Student: The target is a DinB-like domain-containing protein from a Candidatus Bathyarchaeota archaeon.

Its sequence: MDSDIAVLKRLTEHAFSRLERTCDGITETEANWKPIEEANNVLWILNHLGRITNYSLPRIIKGNPKYIPEGWPEEYEKQGYSLKKALADIQTGKETVLEGLGNLESASLAEIIPLWGGPKRRDFGLFSYILEIAIHRGQIAALRGNIKRRRERDTSFLT

The starting minibinder: SDEDEFADLLFEFFSRNITFIEKARLLLRLEELEERIGKDIYGQIGSFEGMTREEIRRTVERAQ

How does the binder sit?

Tutor: Its second helix lies across the target's helices, with hydrophobic side chains against target L8, L11, F127 and L131. Binder R25 pairs with target D4, binder E34 and E35 meet a patch formed by target R18 and R21, and a binder loop reaches target A134 to R137. Every structure and binding effect here is computed, not measured.

Student: G43, in that loop, grazes target I135 and G138. Gain, loss or no change from G43S?

Tutor: No change is predicted, so the parent sequence stays. Serine rests against target G138, apparently fitting without adding much.

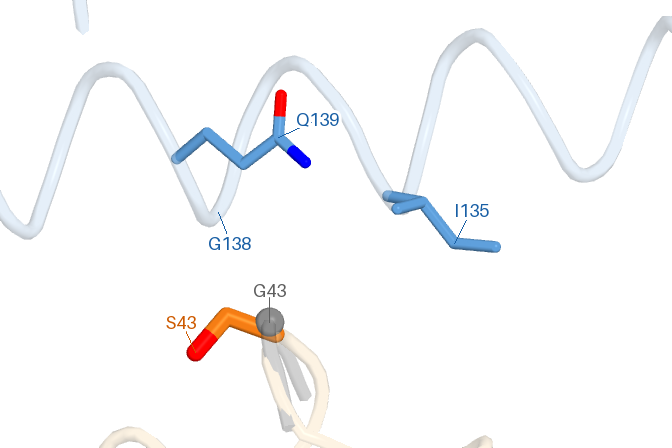
G43S near target I135, G138 and Q139, with the old side chain gray, the new one orange and target residues blue. Only one of the repeated predictions is pictured each time, with dashes for its possible hydrogen bonds; some don't hold up in repeat predictions, and the text doesn't count them.

Student: Binder L28 touches target R10 and L11. Is L28V a better, worse or equivalent binder?

Tutor: Equivalent in the model, and not kept. Valine reaches the same residues, so a shorter hydrophobic group seems adequate, although binder L27 and I45 lose contacts.

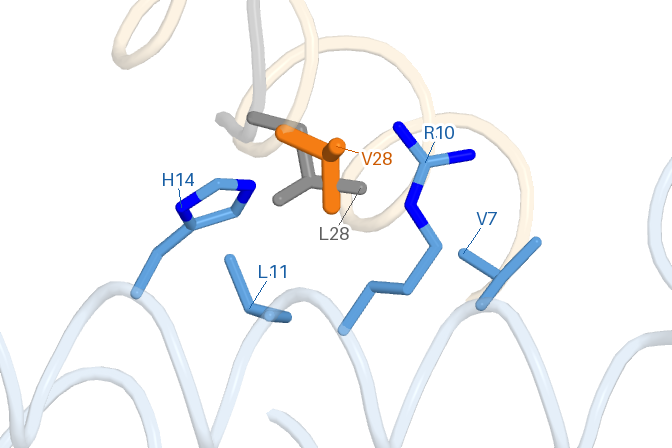
L28V near target R10, L11 and H14.

Student: Binder E31 hydrogen-bonds to target H14 and touches R18. Is E31M affinity-enhancing, reducing or neutral?

Tutor: Neutral, by prediction, and not kept. Methionine lies against target H14 and A15, while binder E32 gains a salt bridge to target R10. These may offset the lost hydrogen bond.

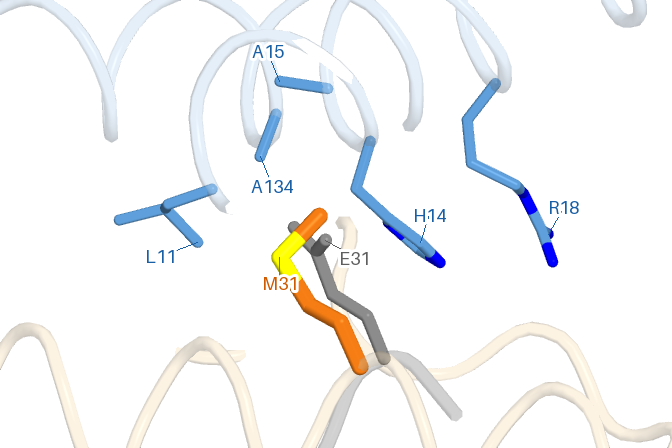
E31M near target H14, A15 and R18.

Student: Binder A24 touches target F127. Does A24V show enhanced affinity over the parent sequence?

Tutor: No, predicted affinity is comparable, and alanine stays. Valine also reaches target V7, L8 and L11. There seems to be room for it, but the extra contact brings no clear benefit.

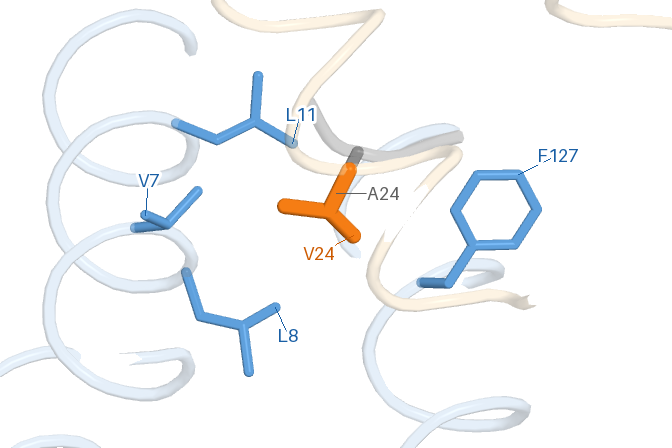
A24V among target V7, L8, L11 and F127.

Student: Binder R25 touches target M1 and V7, and bonds to D4 and the D2 backbone. Binder E31 meets target H14 and R18. Gain, loss or no change from R25F with E31Y?

Tutor: A large predicted loss, with no reliable placement of the binder. Two charged residues become bulky aromatics, which may fit these polar surroundings poorly, but neither can be blamed individually.

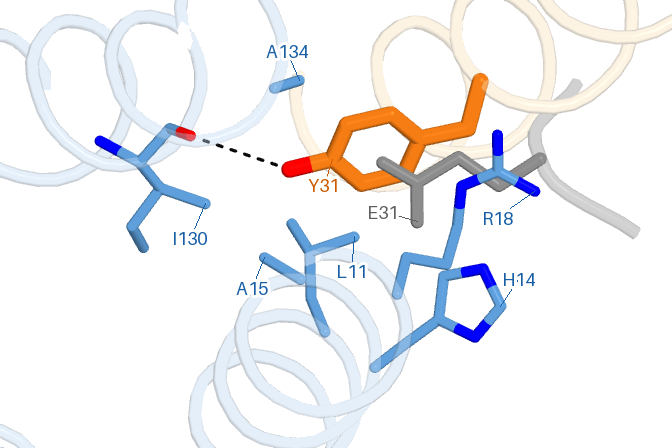
E31Y near target H14, A15 and R18.

Student: Binder K23 touches target F127, and R25 holds target D2 and D4. How do you evaluate K23Q with R25K?

Tutor: A worse binder, as modelled, and its position is uncertain. Keeping a positive charge at 25 does not preserve the complex in this pair, but there are no dependable contacts to explain why.

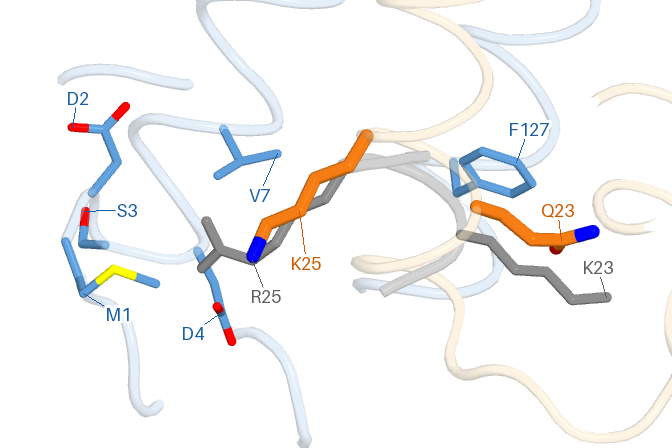
R25K and K23Q near target D2, D4 and F127.

Student: Binder I21 touches target D4 and L8, and A24 touches target F127. How would you categorise I21V with A24K?

Tutor: Strongly affinity-reducing in the prediction, with no settled binding arrangement. A long, charged lysine probably suits the hydrophobic surroundings of 24 badly, though shortening I21 could contribute.

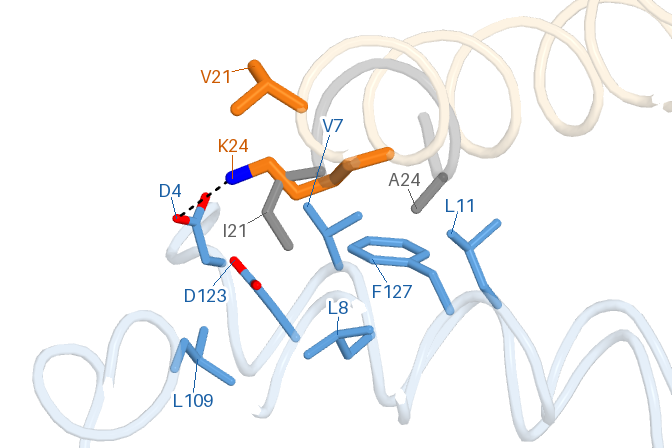
A24K and I21V near target V7, L8, L11 and F127.

Student: Does R25Q alone, replacing the arginine that bonds to target D2 and D4, enhance affinity?

Tutor: No, it is computed to be comparable, and is not kept. Glutamine retains only the contact with target V7, while binder E31 gains a salt bridge to target R18. The arginine's bonds therefore look dispensable here.

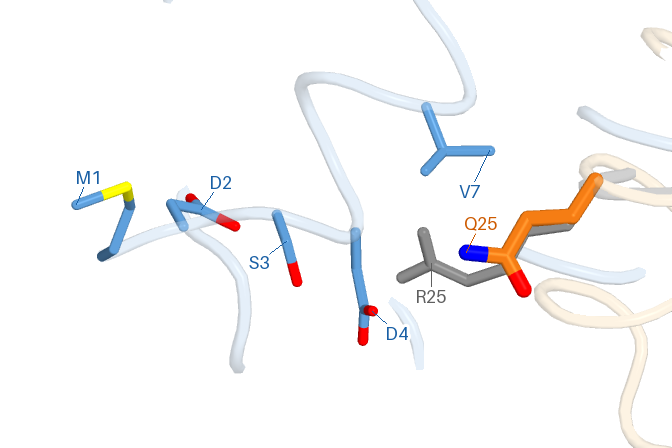
R25Q near target D2, D4 and V7.

Student: Binder R25 pairs with target D4, and binder E35 with target R18 and R21. Gain, loss or no change from R25N with E35H?

Tutor: A predicted loss, and the docking becomes doubtful. Since glutamine is tolerated at 25, losing the acid at 35 is a plausible cause, but the shorter asparagine may matter too.

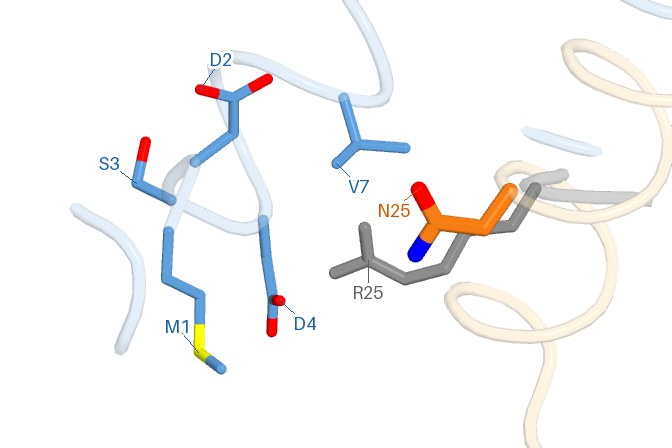
R25N near target D2, D4 and V7.

Student: D40, in the binder loop, forms a salt bridge with target R137. Is D40N better, worse or equivalent?

Tutor: A better binder, by prediction, and it becomes the parent sequence. Asparagine hydrogen-bonds to target R137 and the G138 backbone, and sits against G138 and A141. Unlike aspartate, its amide can donate hydrogen bonds as well as accept them, which probably suits this spot. Binder E31 also gains a salt bridge to target R18.

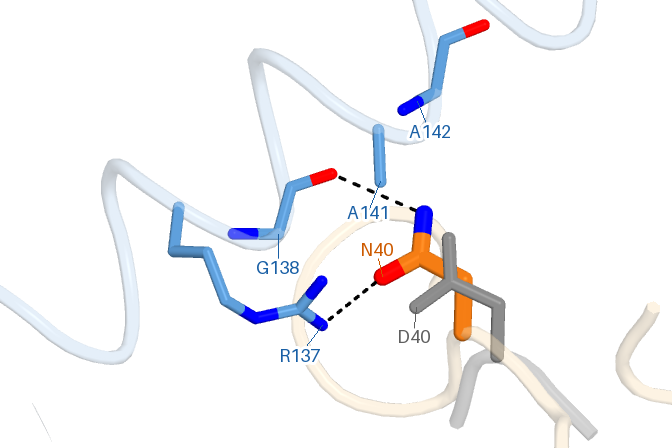
D40N near target R137, G138 and A141.

Student: Binder E31 now has that bridge and touches target H14, while binder G43 brushes target G138, Q139 and A142. Which category fits E31Q with G43A?

Tutor: Affinity-reducing, as computed. Alanine meets target G138, and glutamine keeps H14 but loses the bridge to R18. I suspect the missing charge, though this pair cannot establish that.

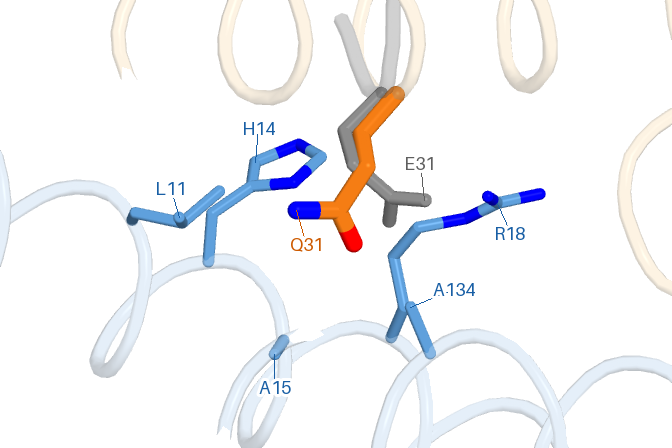
E31Q near target H14 and R18.

Student: Binder F20 touches target D123, F124 and F127, and I21 touches target D4 and L8. Does F20I with I21K enhance affinity?

Tutor: No, predicted affinity is greatly diminished. Isoleucine loses target F124, and lysine leaves L8 for V7 and the D2 backbone. Binder R25 loses its bonds to target D2 and D4, and binder N40 its bond to target R137. The lysine may be displacing R25, but its effect is not isolated.

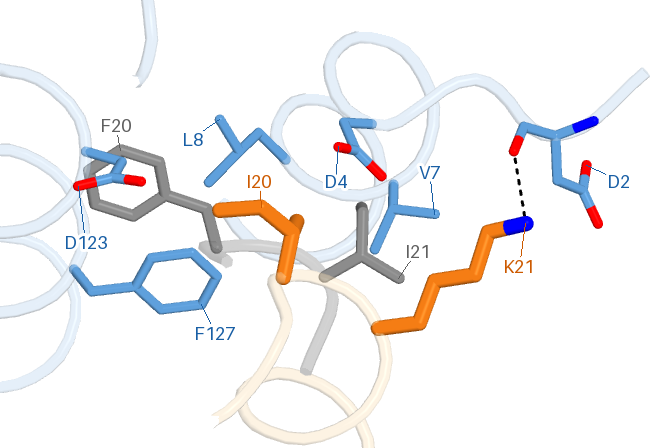
I21K and F20I near target D2, V7 and F127, with the old binder laid onto the new pose.

Student: Binder E31 pairs with target R18, and binder E35 with target R21. Gain, loss or no change from E31Q with E35Q?

Tutor: A large predicted loss, leaving no trustworthy model of the complex. The amides keep roughly the same shape, which suggests that this arginine patch needs negative charge.

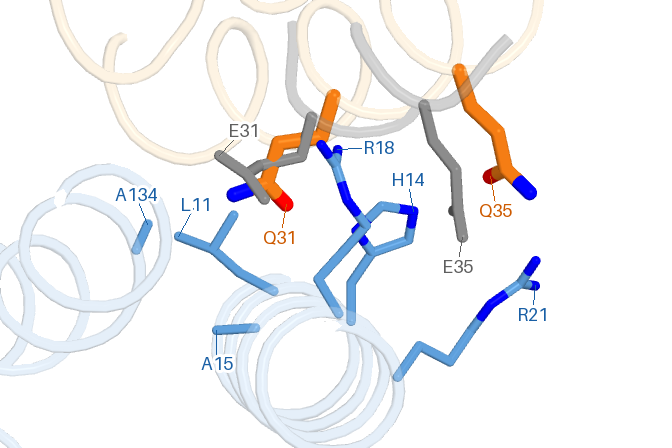
E31Q and E35Q near target H14, R18 and R21.

Student: Binder E32 skims target R10 and H14, and N40 hydrogen-bonds to target R137 and G138. What is your evaluation of E32L with N40L?

Tutor: A far worse binder in the model, which cannot place it reliably. Leucine's side chain cannot make the hydrogen bonds of N40, a likely cost, although E32L may share responsibility.

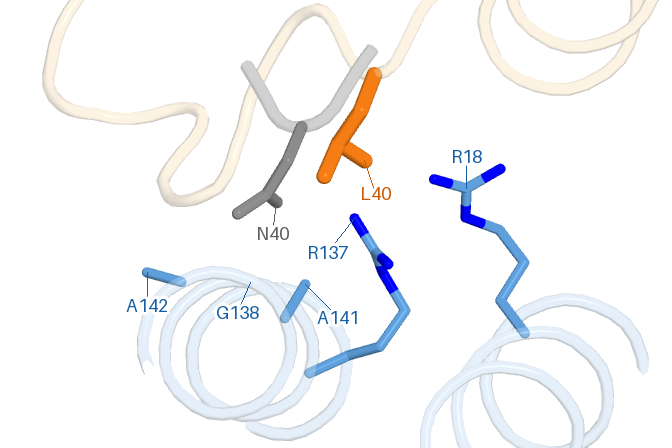
N40L near target R137, G138 and A141.

Student: Binder F20 lies against target D123, F124 and F127. Is F20S enhancing, reducing or neutral?

Tutor: Neutral for predicted affinity, so the parent sequence stands. Serine touches only target F127, and binder N40 loses its bond to target R137, but binder A24 and I45 regain contacts with target F127 and I135. The ring seems unnecessary.

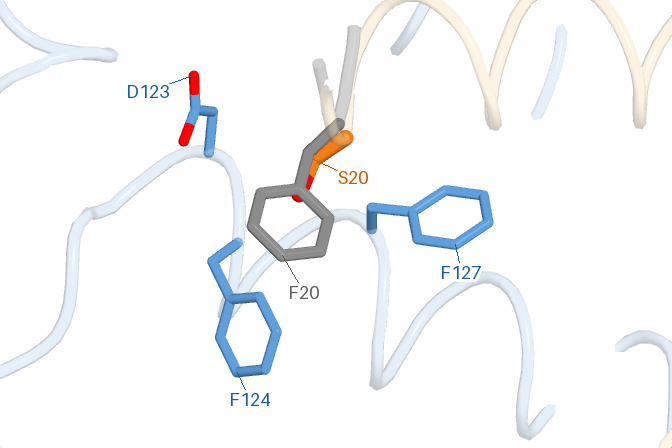
F20S near target D123, F124 and F127.

Student: Binder E31 touches target H14 and pairs with R18. Does E31Q by itself enhance affinity?

Tutor: No, it is expected to be greatly diminished. The salt bridge gives way to a backbone hydrogen bond with target R18, so the charge appears important in this parent sequence. Methionine is tolerated in the starting design, perhaps because that design lacks the bridge and methionine offers hydrophobic contact. The contacts do not explain why the loss is milder alongside G43A.

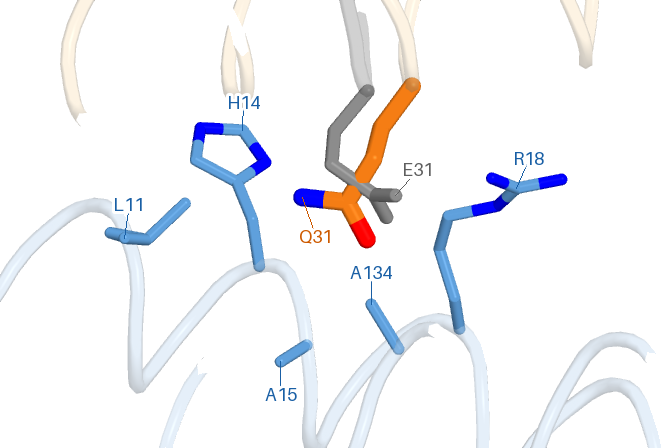
E31Q near target H14, A15 and R18.

Student: Binder E34 forms salt bridges with target R18 and R137, and binder Q64 hydrogen-bonds to target R149. Gain, loss or no change from E34Y with Q64M?

Tutor: A large predicted loss, with the binder's location unresolved. Removing an acid between two arginines is plausibly costly, but the polar group at 64 goes too.

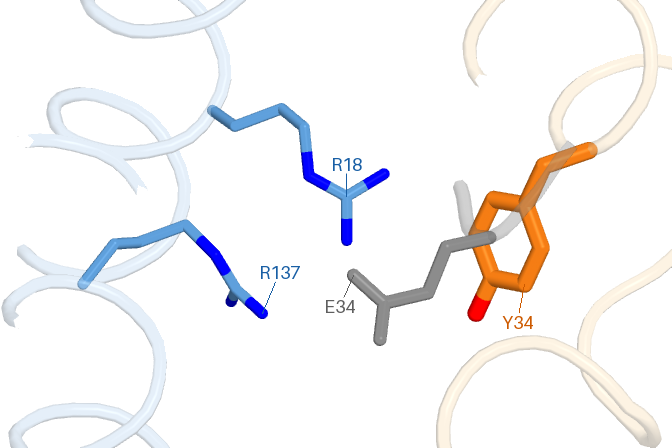
E34Y near target R18 and R137.

Student: Binder A24 lightly contacts target V7, L8, L11 and F127. Is A24L better, worse or equivalent?

Tutor: Far worse, by prediction, and no convincing fit emerges. Valine is tolerated in the starting design, whereas leucine and the lysine-containing pair are not, so this hollow probably has a tight size limit.

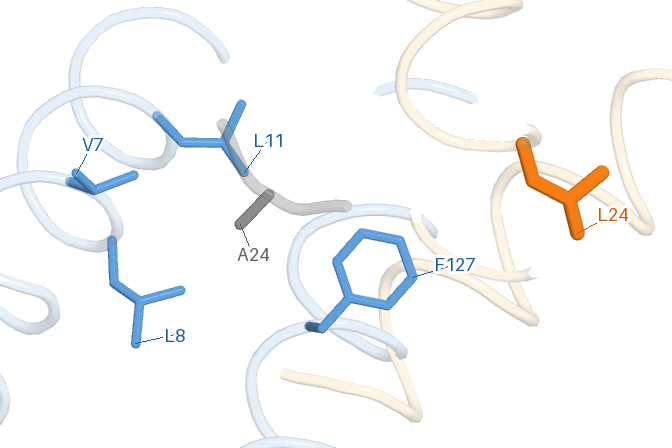
A24L among target V7, L8, L11 and F127, with the mutant laid onto the earlier design's pose.

Student: Binder F20 contacts target D123, F124 and F127, and Y42, in the loop, grazes target A134. How do you categorise F20S with Y42L?

Tutor: Strongly affinity-enhancing in the prediction, and both replacements are kept. Serine touches target D123 and F127, leucine brushes I135, and binder F13, A24 and E31 gain contacts with target L131, F127 and R18 respectively. F20S alone is neutral, so the gain depends on Y42L, by itself or in combination. Smaller side chains may let the binder settle better, but leucine's slight contact does not explain so large an effect.

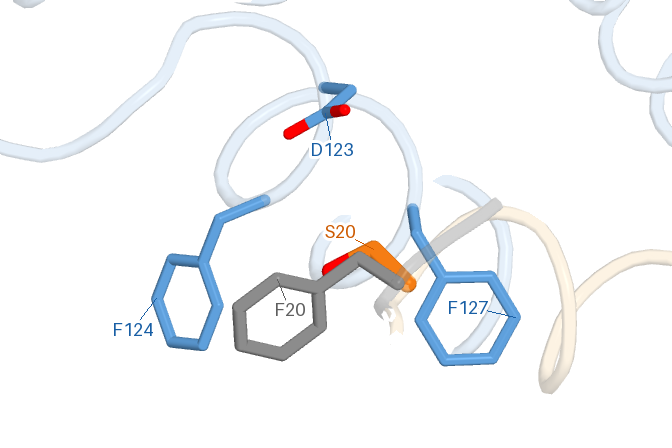
F20S near target D123, F124 and F127.

Student: Which design is best overall?

Tutor: That mutant, carrying F20S, D40N and Y42L. It is predicted to bind far better than the start, with a confidently modelled interface.

Its sequence: SDEDEFADLLFEFFSRNITSIEKARLLLRLEELEERIGKNILGQIGSFEGMTREEIRRTVERAQ

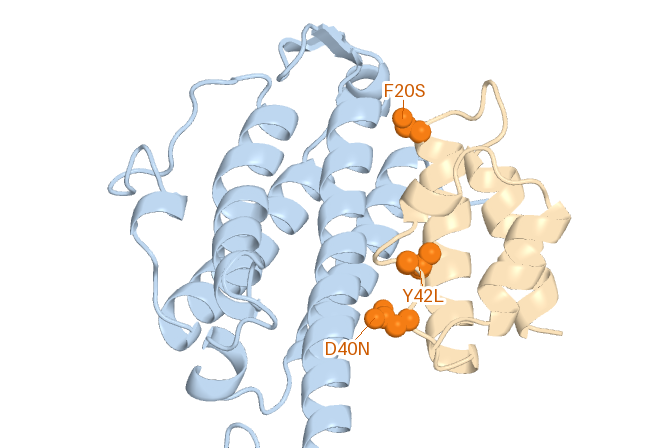
The final complex, with the target pale blue, the binder pale orange and side chains that differ from the start as orange spheres.

Student: So what does this target want from a binder?

Tutor: The predictions favor a hydrophobic core flanked by acids. Binder F13, I21, L27 and L28 cover target L8, L11, F127 and L131, with a small residue, alanine or valine, at 24. Glutamates at 31, 34 and 35 meet target R18, R21 and R137, though only 31 is tested alone. The loop does best with asparagine at 40, against target G138, and leucine at 42 together with serine at 20. Position 25 accepts arginine or glutamine.

The predictions argue against leucine at 24 and glutamine at 31. On the weaker evidence of paired replacements, also avoid lysine at 21 or 24, leucine at 40, and removing the acids at 34 or 35.